Side-chain substitutions in a nanobody against an SseB N-terminal domain protein

The starting design is a 123-residue nanobody (VHH) that sits against a helix and a neighbouring loop and strand of its target, the SseB protein N-terminal domain-containing protein from Streptosporangium saharense. Every structure and binding outcome here is a computational prediction, and none comes from an assay.

Target sequence, possibly one domain of the protein: MTSALFVPVRRGRIANSLRLFTTPGGERIVAAFTSSARLRFVLGVGHPWVRLAYPALRALIRELEVDRVVVDPVAMPIRRHHGRSVA

Starting nanobody: EVQLVESGGGLVQPGRSLTLSCAASGFTLDNALLGWYRQAPGKQRELVAAILDGLTSYADSVKGRFTISRDNAKNSIYLQMNSLRPEDTALYYCAIRKYDLNSDDDSDDKQYWGQGTQVTVSS

Predicted starting complex, target first:
Amino acid sequence: MTSALFVPVRRGRIANSLRLFTTPGGERIVAAFTSSARLRFVLGVGHPWVRLAYPALRALIRELEVDRVVVDPVAMPIRRHHGRSVA
Amino acid sequence: EVQLVESGGGLVQPGRSLTLSCAASGFTLDNALLGWYRQAPGKQRELVAAILDGLTSYADSVKGRFTISRDNAKNSIYLQMNSLRPEDTALYYCAIRKYDLNSDDDSDDKQYWGQGTQVTVSS
Repeated sequence: MTSALFVPVRRGRIANSLRLFTTPGGERIVAAFTSSARLRFVLGVGHPWVRLAYPALRALIRELEVDRVVVDPVAMPIRRHHGRSVA
Repeated sequence: EVQLVESGGGLVQPGRSLTLSCAASGFTLDNALLGWYRQAPGKQRELVAAILDGLTSYADSVKGRFTISRDNAKNSIYLQMNSLRPEDTALYYCAIRKYDLNSDDDSDDKQYWGQGTQVTVSS
């Protein structure tokens, strides 16, 4: 409950943003990891992340039309969005 | 007890800039999702920008033109709007969602809305 998750981000000039993924079926997802090692295995050693408590993550994604959070995925199904929002 | 007061809206020409401000009173901005939303006539309200613990998110239509920020000392949230377009015309709302780090779901969250400030972009 109090454990924080490692959540992939995109770096920006001023601030970071959550990295969102789209599955082949069109679902918008957020990946979250229970360890940085798992994140690095799936997304690469240099991929940036932040630690977020689950309630904070839930508050943020509530507003982003995310279909689900996937905890500890073993592989990502498709390339990330290029920062566009879902229409 | 909690109040959100927006300011900074107005009528401006395309290509100009505005800064919206939202002053919060009655609580601090910690453990909160802070956001700007807008609603144009006949459309659903949409998220424009959000900030949580230094993470930001923007609607694609405003990315690169709008910047959300916070000032904890002034207990305030800002939206810098550059390169304004007619399609940015809307009523803009400040919103704060306080979350509980000890809760298992969002039923304990508290959502607060301001009254809105009008932005009109017209030739």

Numbering is sequential along each chain and follows no antibody scheme. The binder's L33, L52 and Y99 together cover P55, A56, A59 and L60 of the target helix, and framework residue Y37 hydrogen bonds to target E63. In CDR2, L55 rests on target N16, V50 and L52, while T56 pairs backbone to backbone with N16. CDR3 faces two target arginines: D104 and D105 make backbone hydrogen bonds to R58, D106 forms a salt bridge with R62, and R97 lies against R62 despite their like charges.

1. D to P at position 106. For the binder in complex with the target, this is predicted to be an affinity-enhancing substitution. The CDR3 aspartate's salt bridge to target R62 goes, and the proline lies against R58. Nearby, binder D109 gains a salt bridge to R58, while D105 loses its backbone hydrogen bond there. Proline restricts the backbone, so it may favor a loop shape that brings D109 to the arginine. This design becomes the running best.

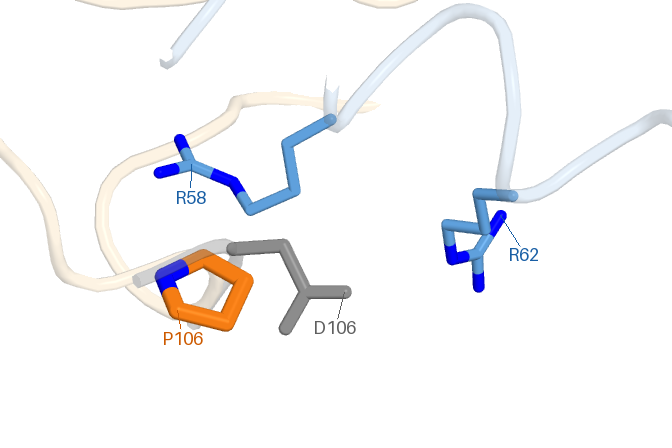
D to P at position 106, with the old side chain in gray, the new one in orange and target R58 and R62 in blue. Here and below, any dashes link polar atoms that lie close in one sampled model; only those that persist from model to model count as bonds in the text.

2. L to S at position 52. Scoring this design suggests far poorer binding to the target. The CDR2 leucine covers target A56 and L60, and with serine the binder has no reliable placement. A small polar side chain probably leaves that nonpolar face of the helix uncovered, so leucine stays.

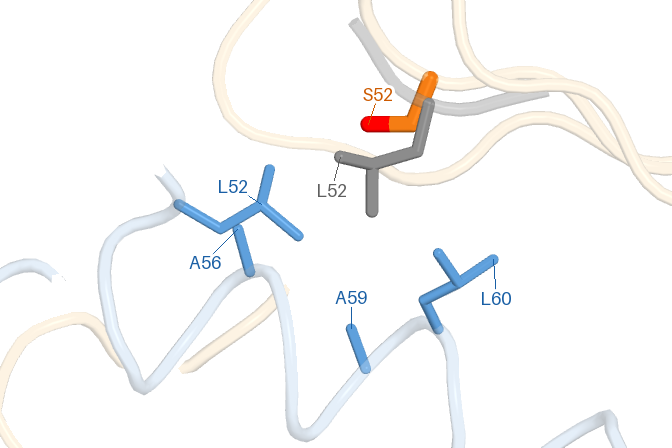
L to S at binder position 52, laid onto the earlier pose, with target L52, A56, A59 and L60.

3. D to F at position 100. After this substitution, the binder is expected to bind much more loosely. The CDR3 aspartate only grazes target P55, yet the variant cannot be positioned with confidence. So slight a contact does not explain the loss. The aspartate may support the loop's shape, or the ring may not fit, and the running best keeps D100.

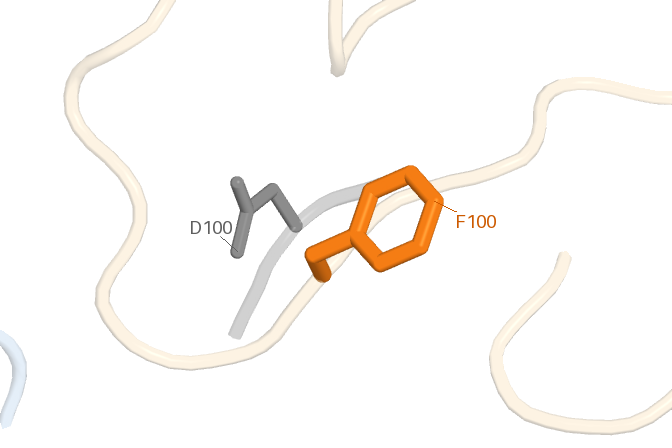
D to F at position 100, laid onto the earlier pose, with no target residue close enough to draw.

4. G to A at position 54. On a quick pass, the prediction looks binding-neutral. Either residue at this CDR2 position just brushes target A15 and N16. Elsewhere, binder R97 gains a salt bridge to target E63, and binder L47 loses its contact with that glutamate. The methyl seems tolerated without adding useful packing, and it is not carried forward.

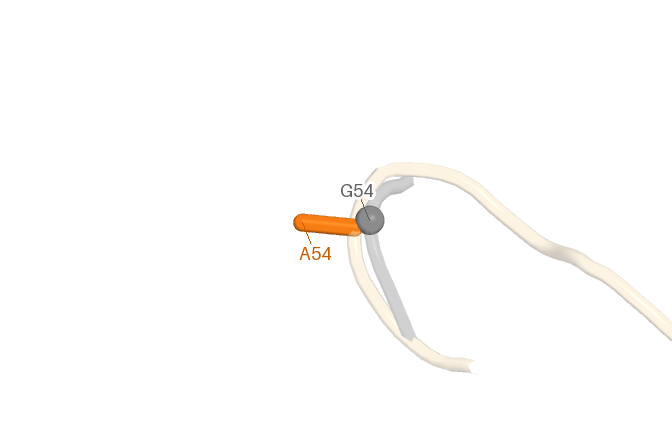
G to A at position 54, with no target residue near enough to show.

5. L to K at position 55. The computed consequence for complex formation is a large loss. In the running best, this CDR2 leucine nestles among target N16, S17, L18, V50 and L52, whereas the lysine design gives no dependable complex. The likely cost is putting a charge into a largely nonpolar site between loop and strand. Leucine is retained.

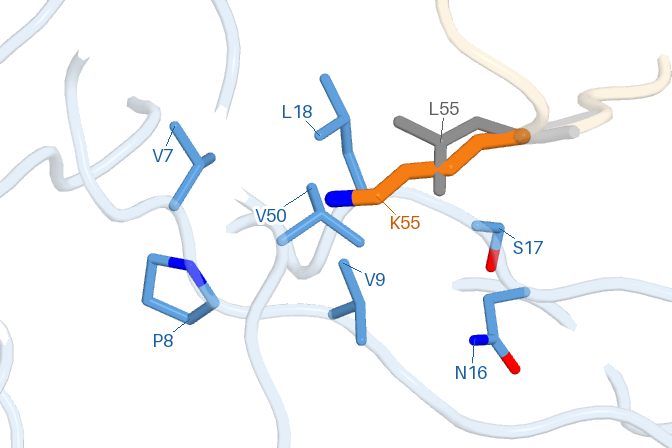
L to K at position 55, laid onto the earlier pose, with target V7, P8, V9, N16, S17, L18 and V50.

6. R to I at position 97. In complex with the target, this variant is predicted to be strongly affinity-reducing. The CDR3 arginine lies against target R62, so removing it might look like relief from repulsion, but isoleucine leaves the binding pose uncertain. Arginine's reach and its charge near target E63 may outweigh the repulsion. R97 stays.

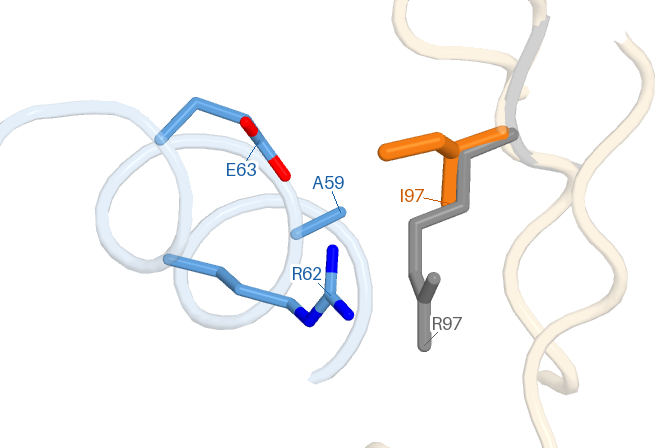
R to I at position 97, laid onto the earlier pose, with target A59, R62 and E63.

7. D to L at position 104. Scoring suggests unchanged binding to the target. Aspartate and leucine both make the backbone hydrogen bond to target R58. A main-chain contact needs no particular side chain, which probably explains why the charge is dispensable. The running best is unchanged.

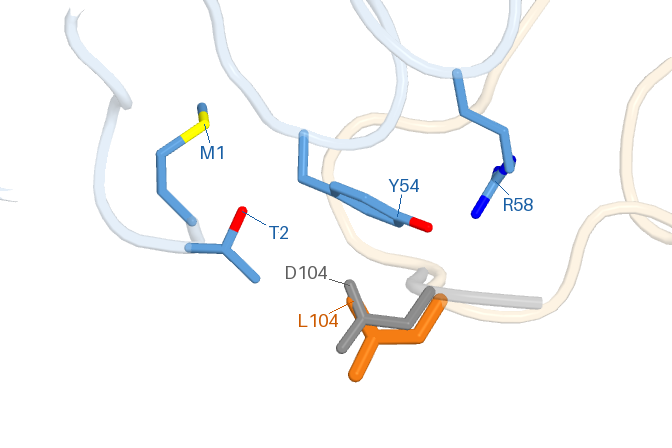
D to L at position 104, with target M1, T2, Y54 and R58.

8. D to S at position 105. With serine here, the binder is expected to bind as before. This CDR3 residue has only a glancing contact with target R58 in either form, so its carboxylate seems to contribute little. Binder R97 picks up a contact with target A59 to no clear benefit, and the substitution is not kept.

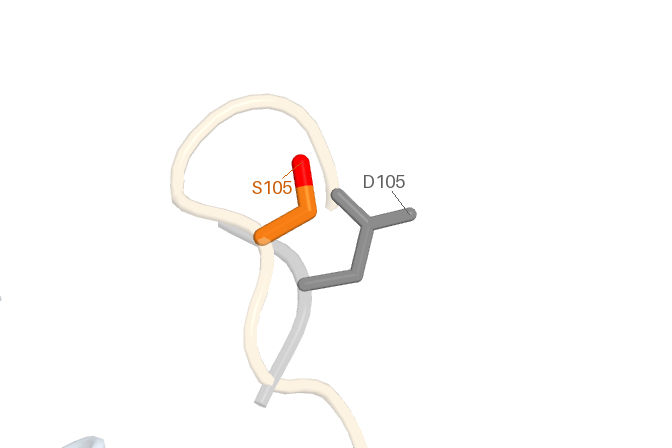
D to S at position 105, with no target residue within drawing range.

9. R to Y at position 97. A quick look at the prediction says this hurts binding badly. Where arginine rests against target R62, tyrosine yields no trustworthy pose. Both an aliphatic and an aromatic replacement fare poorly, which suggests that bulk cannot stand in for a flexible, positively charged side chain. The running best keeps arginine.

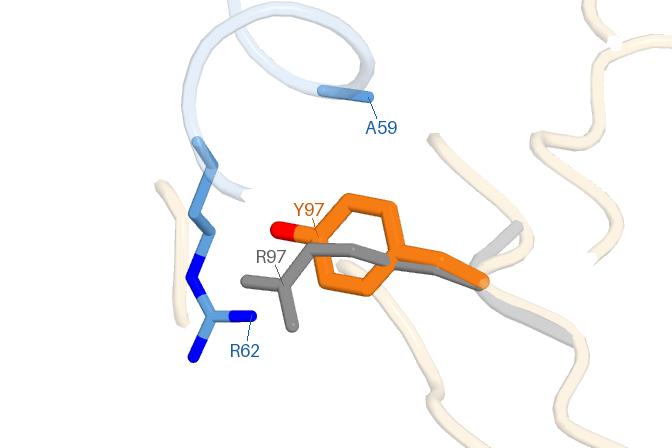
R to Y at position 97, laid onto the earlier pose, with target A59 and R62.

10. D to E at position 109. For modelled complex formation, this makes no real difference. The longer CDR3 acid trades a salt bridge with target R58 for one with R62 and touches A59. Binder L33 loses its own contact with A59, while binder R97 gains a salt bridge to target E63. The exchanges appear to balance, and D109 stays.

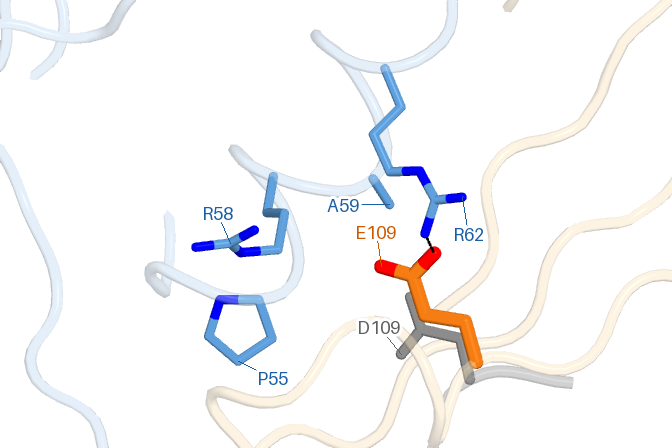
D to E at position 109, with target P55, R58, A59 and R62.

11. D to T at position 53. For the complex, this is computed to be an affinity-neutral substitution. Both side chains merely skim target L52, so this CDR2 position looks peripheral. Binder R97 adds a contact with target A59 and a salt bridge to E63, but the design does not displace the running best.

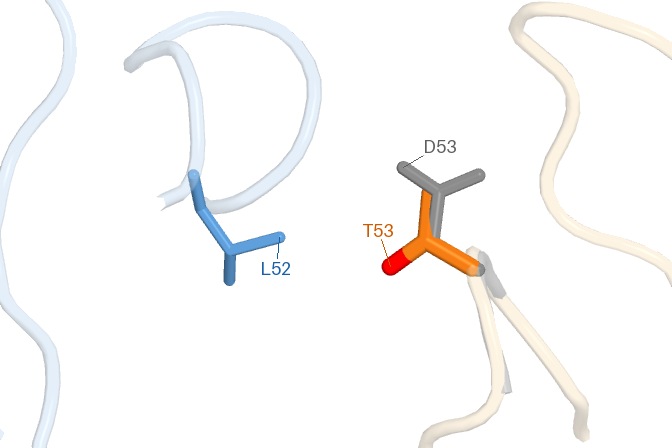
D to T at position 53, with target L52.

12. Q to K at position 111. Scoring this substitution suggests better binding to the target. The CDR3 glutamine has no steady partner, whereas lysine forms a salt bridge with target E63. Binder R97 also gains contact with A59 and a bridge to E63, and binder L47 comes away from E63. Those R97 contacts also appear in neutral designs, so the lysine's own charge pair is the likelier source of the gain. K111 joins P106 in the running best.

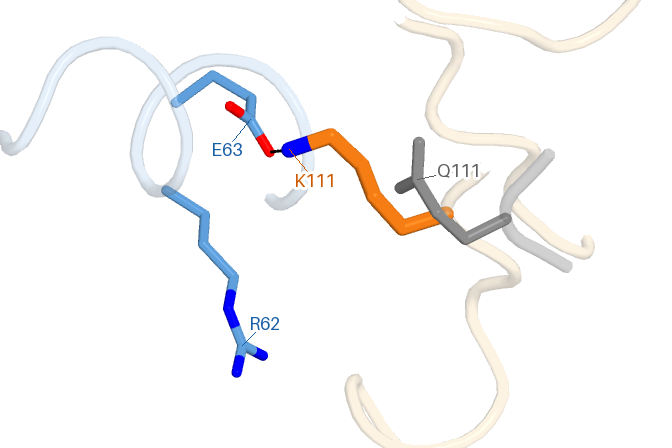
Q to K at position 111, with target R62 and E63.

13. K to E at position 98. After this charge reversal, the binder is predicted to bind more loosely. Neither residue makes a steady contact with the target, so the contacts do not explain the result. An effect on CDR3 shape or longer-range electrostatics is possible. K98 is retained.

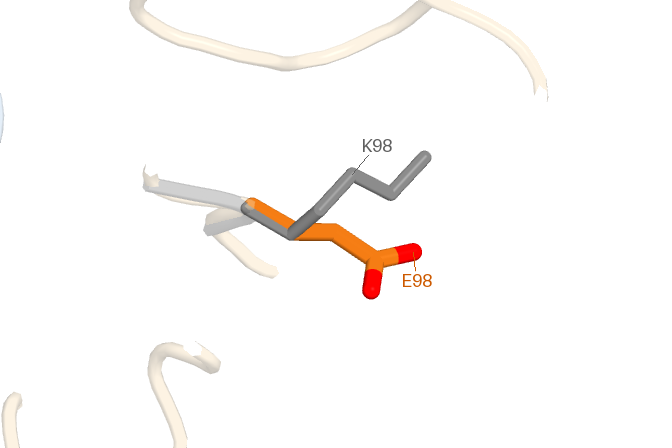
K to E at position 98, with no target residue close enough to draw.

14. D to N at position 109. On a quick reading, the computed result is that this hurts binding. Aspartate forms a salt bridge with target R58, while asparagine holds no lasting target contact. The two are nearly the same size, so charge is the probable cause. That fits glutamate being tolerated here, and D109 stays.

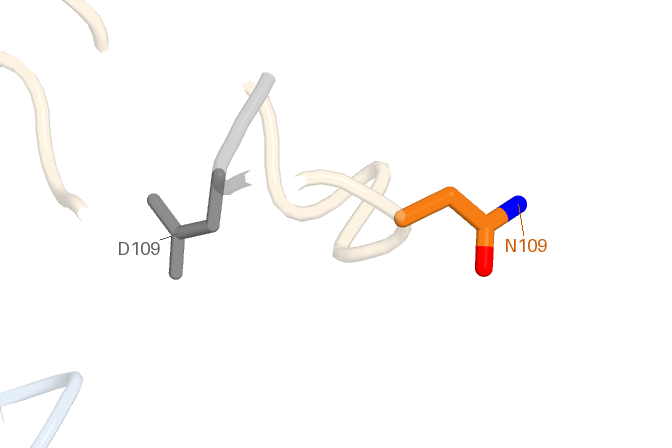
D to N at position 109, with the old binder laid onto the new pose and no target residue near enough to show.

15. S to D at position 103. The predicted effect on complex formation is a loss. Both residues make a backbone hydrogen bond to target R58, and binder D109 even gains a salt bridge to target R62, so the contacts offer no explanation. One possibility is that another acid disturbs a CDR3 stretch already crowded with aspartates. Serine stays.

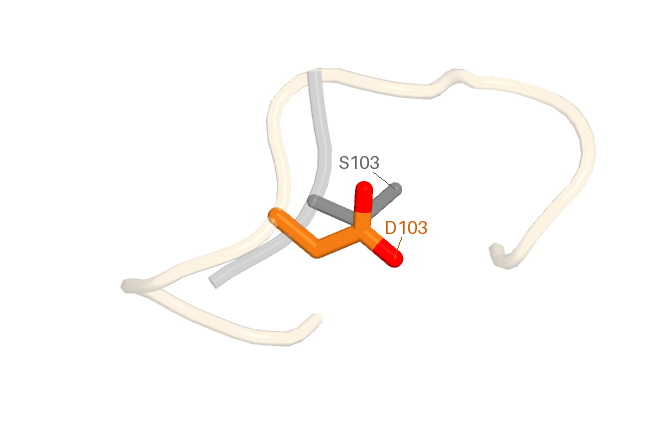
S to D at position 103, with no target residue within drawing range.

16. S to N at position 57. For the binder on its target, this variant is modelled as affinity-enhancing. The CDR2 serine touches only target L64. Asparagine keeps that contact, reaches S17 and L18, and hydrogen bonds to the backbone of L18, while binder L47 also settles against target L64. The longer amide seems well suited to engaging the loop's main chain while staying against the helix. N57 is carried into the running best.

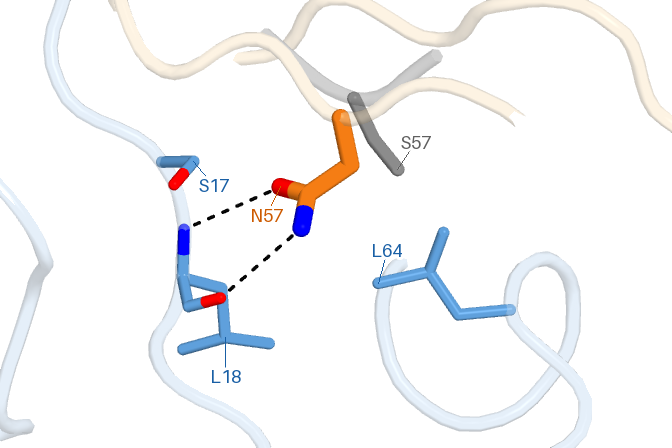
S to N at position 57, with target S17, L18 and L64.

17. D to E at position 104. Scoring points to unchanged binding. The backbone hydrogen bond to target R58 persists, and the longer acid finds no new partner. As with leucine, the side chain seems to matter little, and the running best keeps aspartate.

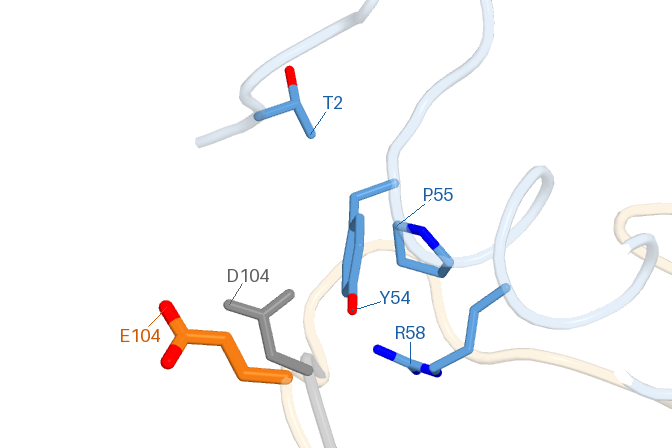
D to E at position 104, with target T2, Y54, P55 and R58.

18. D to F at position 104. After this substitution, the binder is expected to bind much as before. Phenylalanine preserves the backbone bond to target R58 and adds packing against Y54. That extra contact may be too exposed to count for much, and the substitution is not kept.

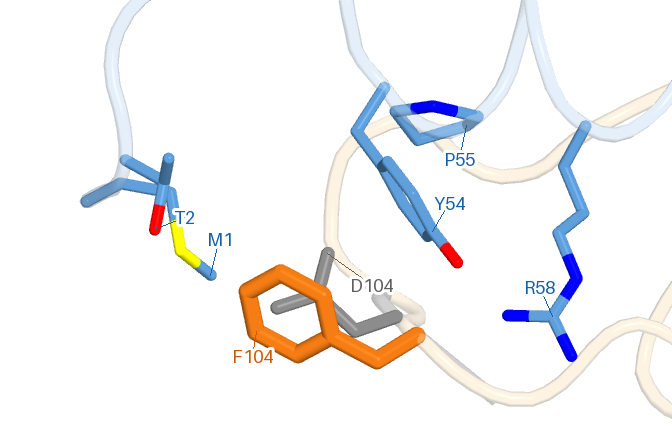
D to F at position 104, with target M1, T2, Y54, P55 and R58.

19. L to F at position 101. At a glance, the prediction seems binding-neutral. The CDR3 leucine lightly brushes target T2, A53 and P55, and phenylalanine brushes only P55. The larger ring apparently finds no pocket to fill, so leucine stays.

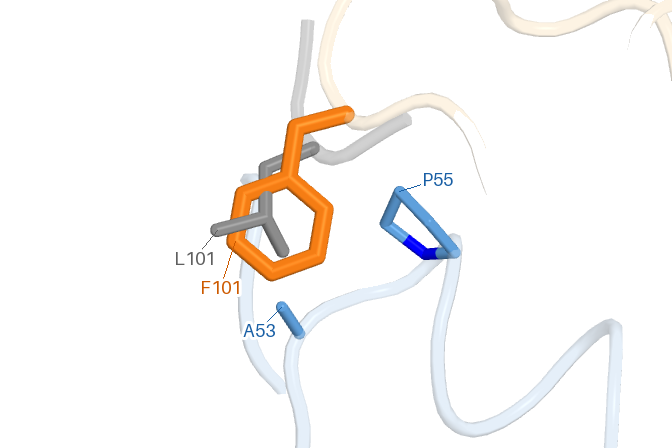
L to F at position 101, with target A53 and P55.

The best overall is design 16, which carries D to P at position 106, Q to K at position 111 and S to N at position 57. It is predicted to bind far better than the start, and its interface is modelled with confidence.

Final nanobody: EVQLVESGGGLVQPGRSLTLSCAASGFTLDNALLGWYRQAPGKQRELVAAILDGLTNYADSVKGRFTISRDNAKNSIYLQMNSLRPEDTALYYCAIRKYDLNSDDPSDDKKYWGQGTQVTVSS

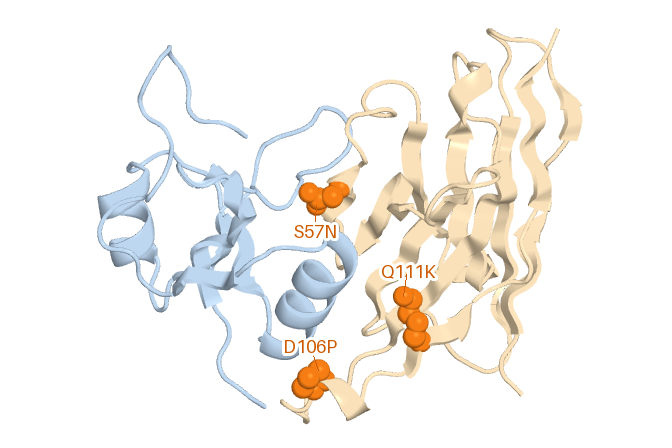
The whole final complex, with the target in pale blue, the binder in pale orange and the side chains that differ from the start as orange spheres.

Against this target, the predictions favor a nonpolar core with well-placed polar contacts around it. Binder L52 covers target A56 and L60, binder L55 sits between the target's loop and strand, and binder L33 and Y99 extend the packing along the helix. Binder T56 and the amide of N57 hold the backbone of the target loop. On the charged side, the favored binder has Y37, R97 and K111 around target E63, proline at 106 against target R58, and an acid at 109 to pair with target R58 or R62.

The predictions disfavor a small polar residue at binder position 52, a positive charge at 55, isoleucine or tyrosine at 97 and a neutral amide at 109. They also disfavor phenylalanine at 100 and added acids at 98 or 103, for reasons the contacts leave open. Binder positions 53, 54, 101, 104 and 105 tolerate the substitutions tried, with no predicted gain in binding.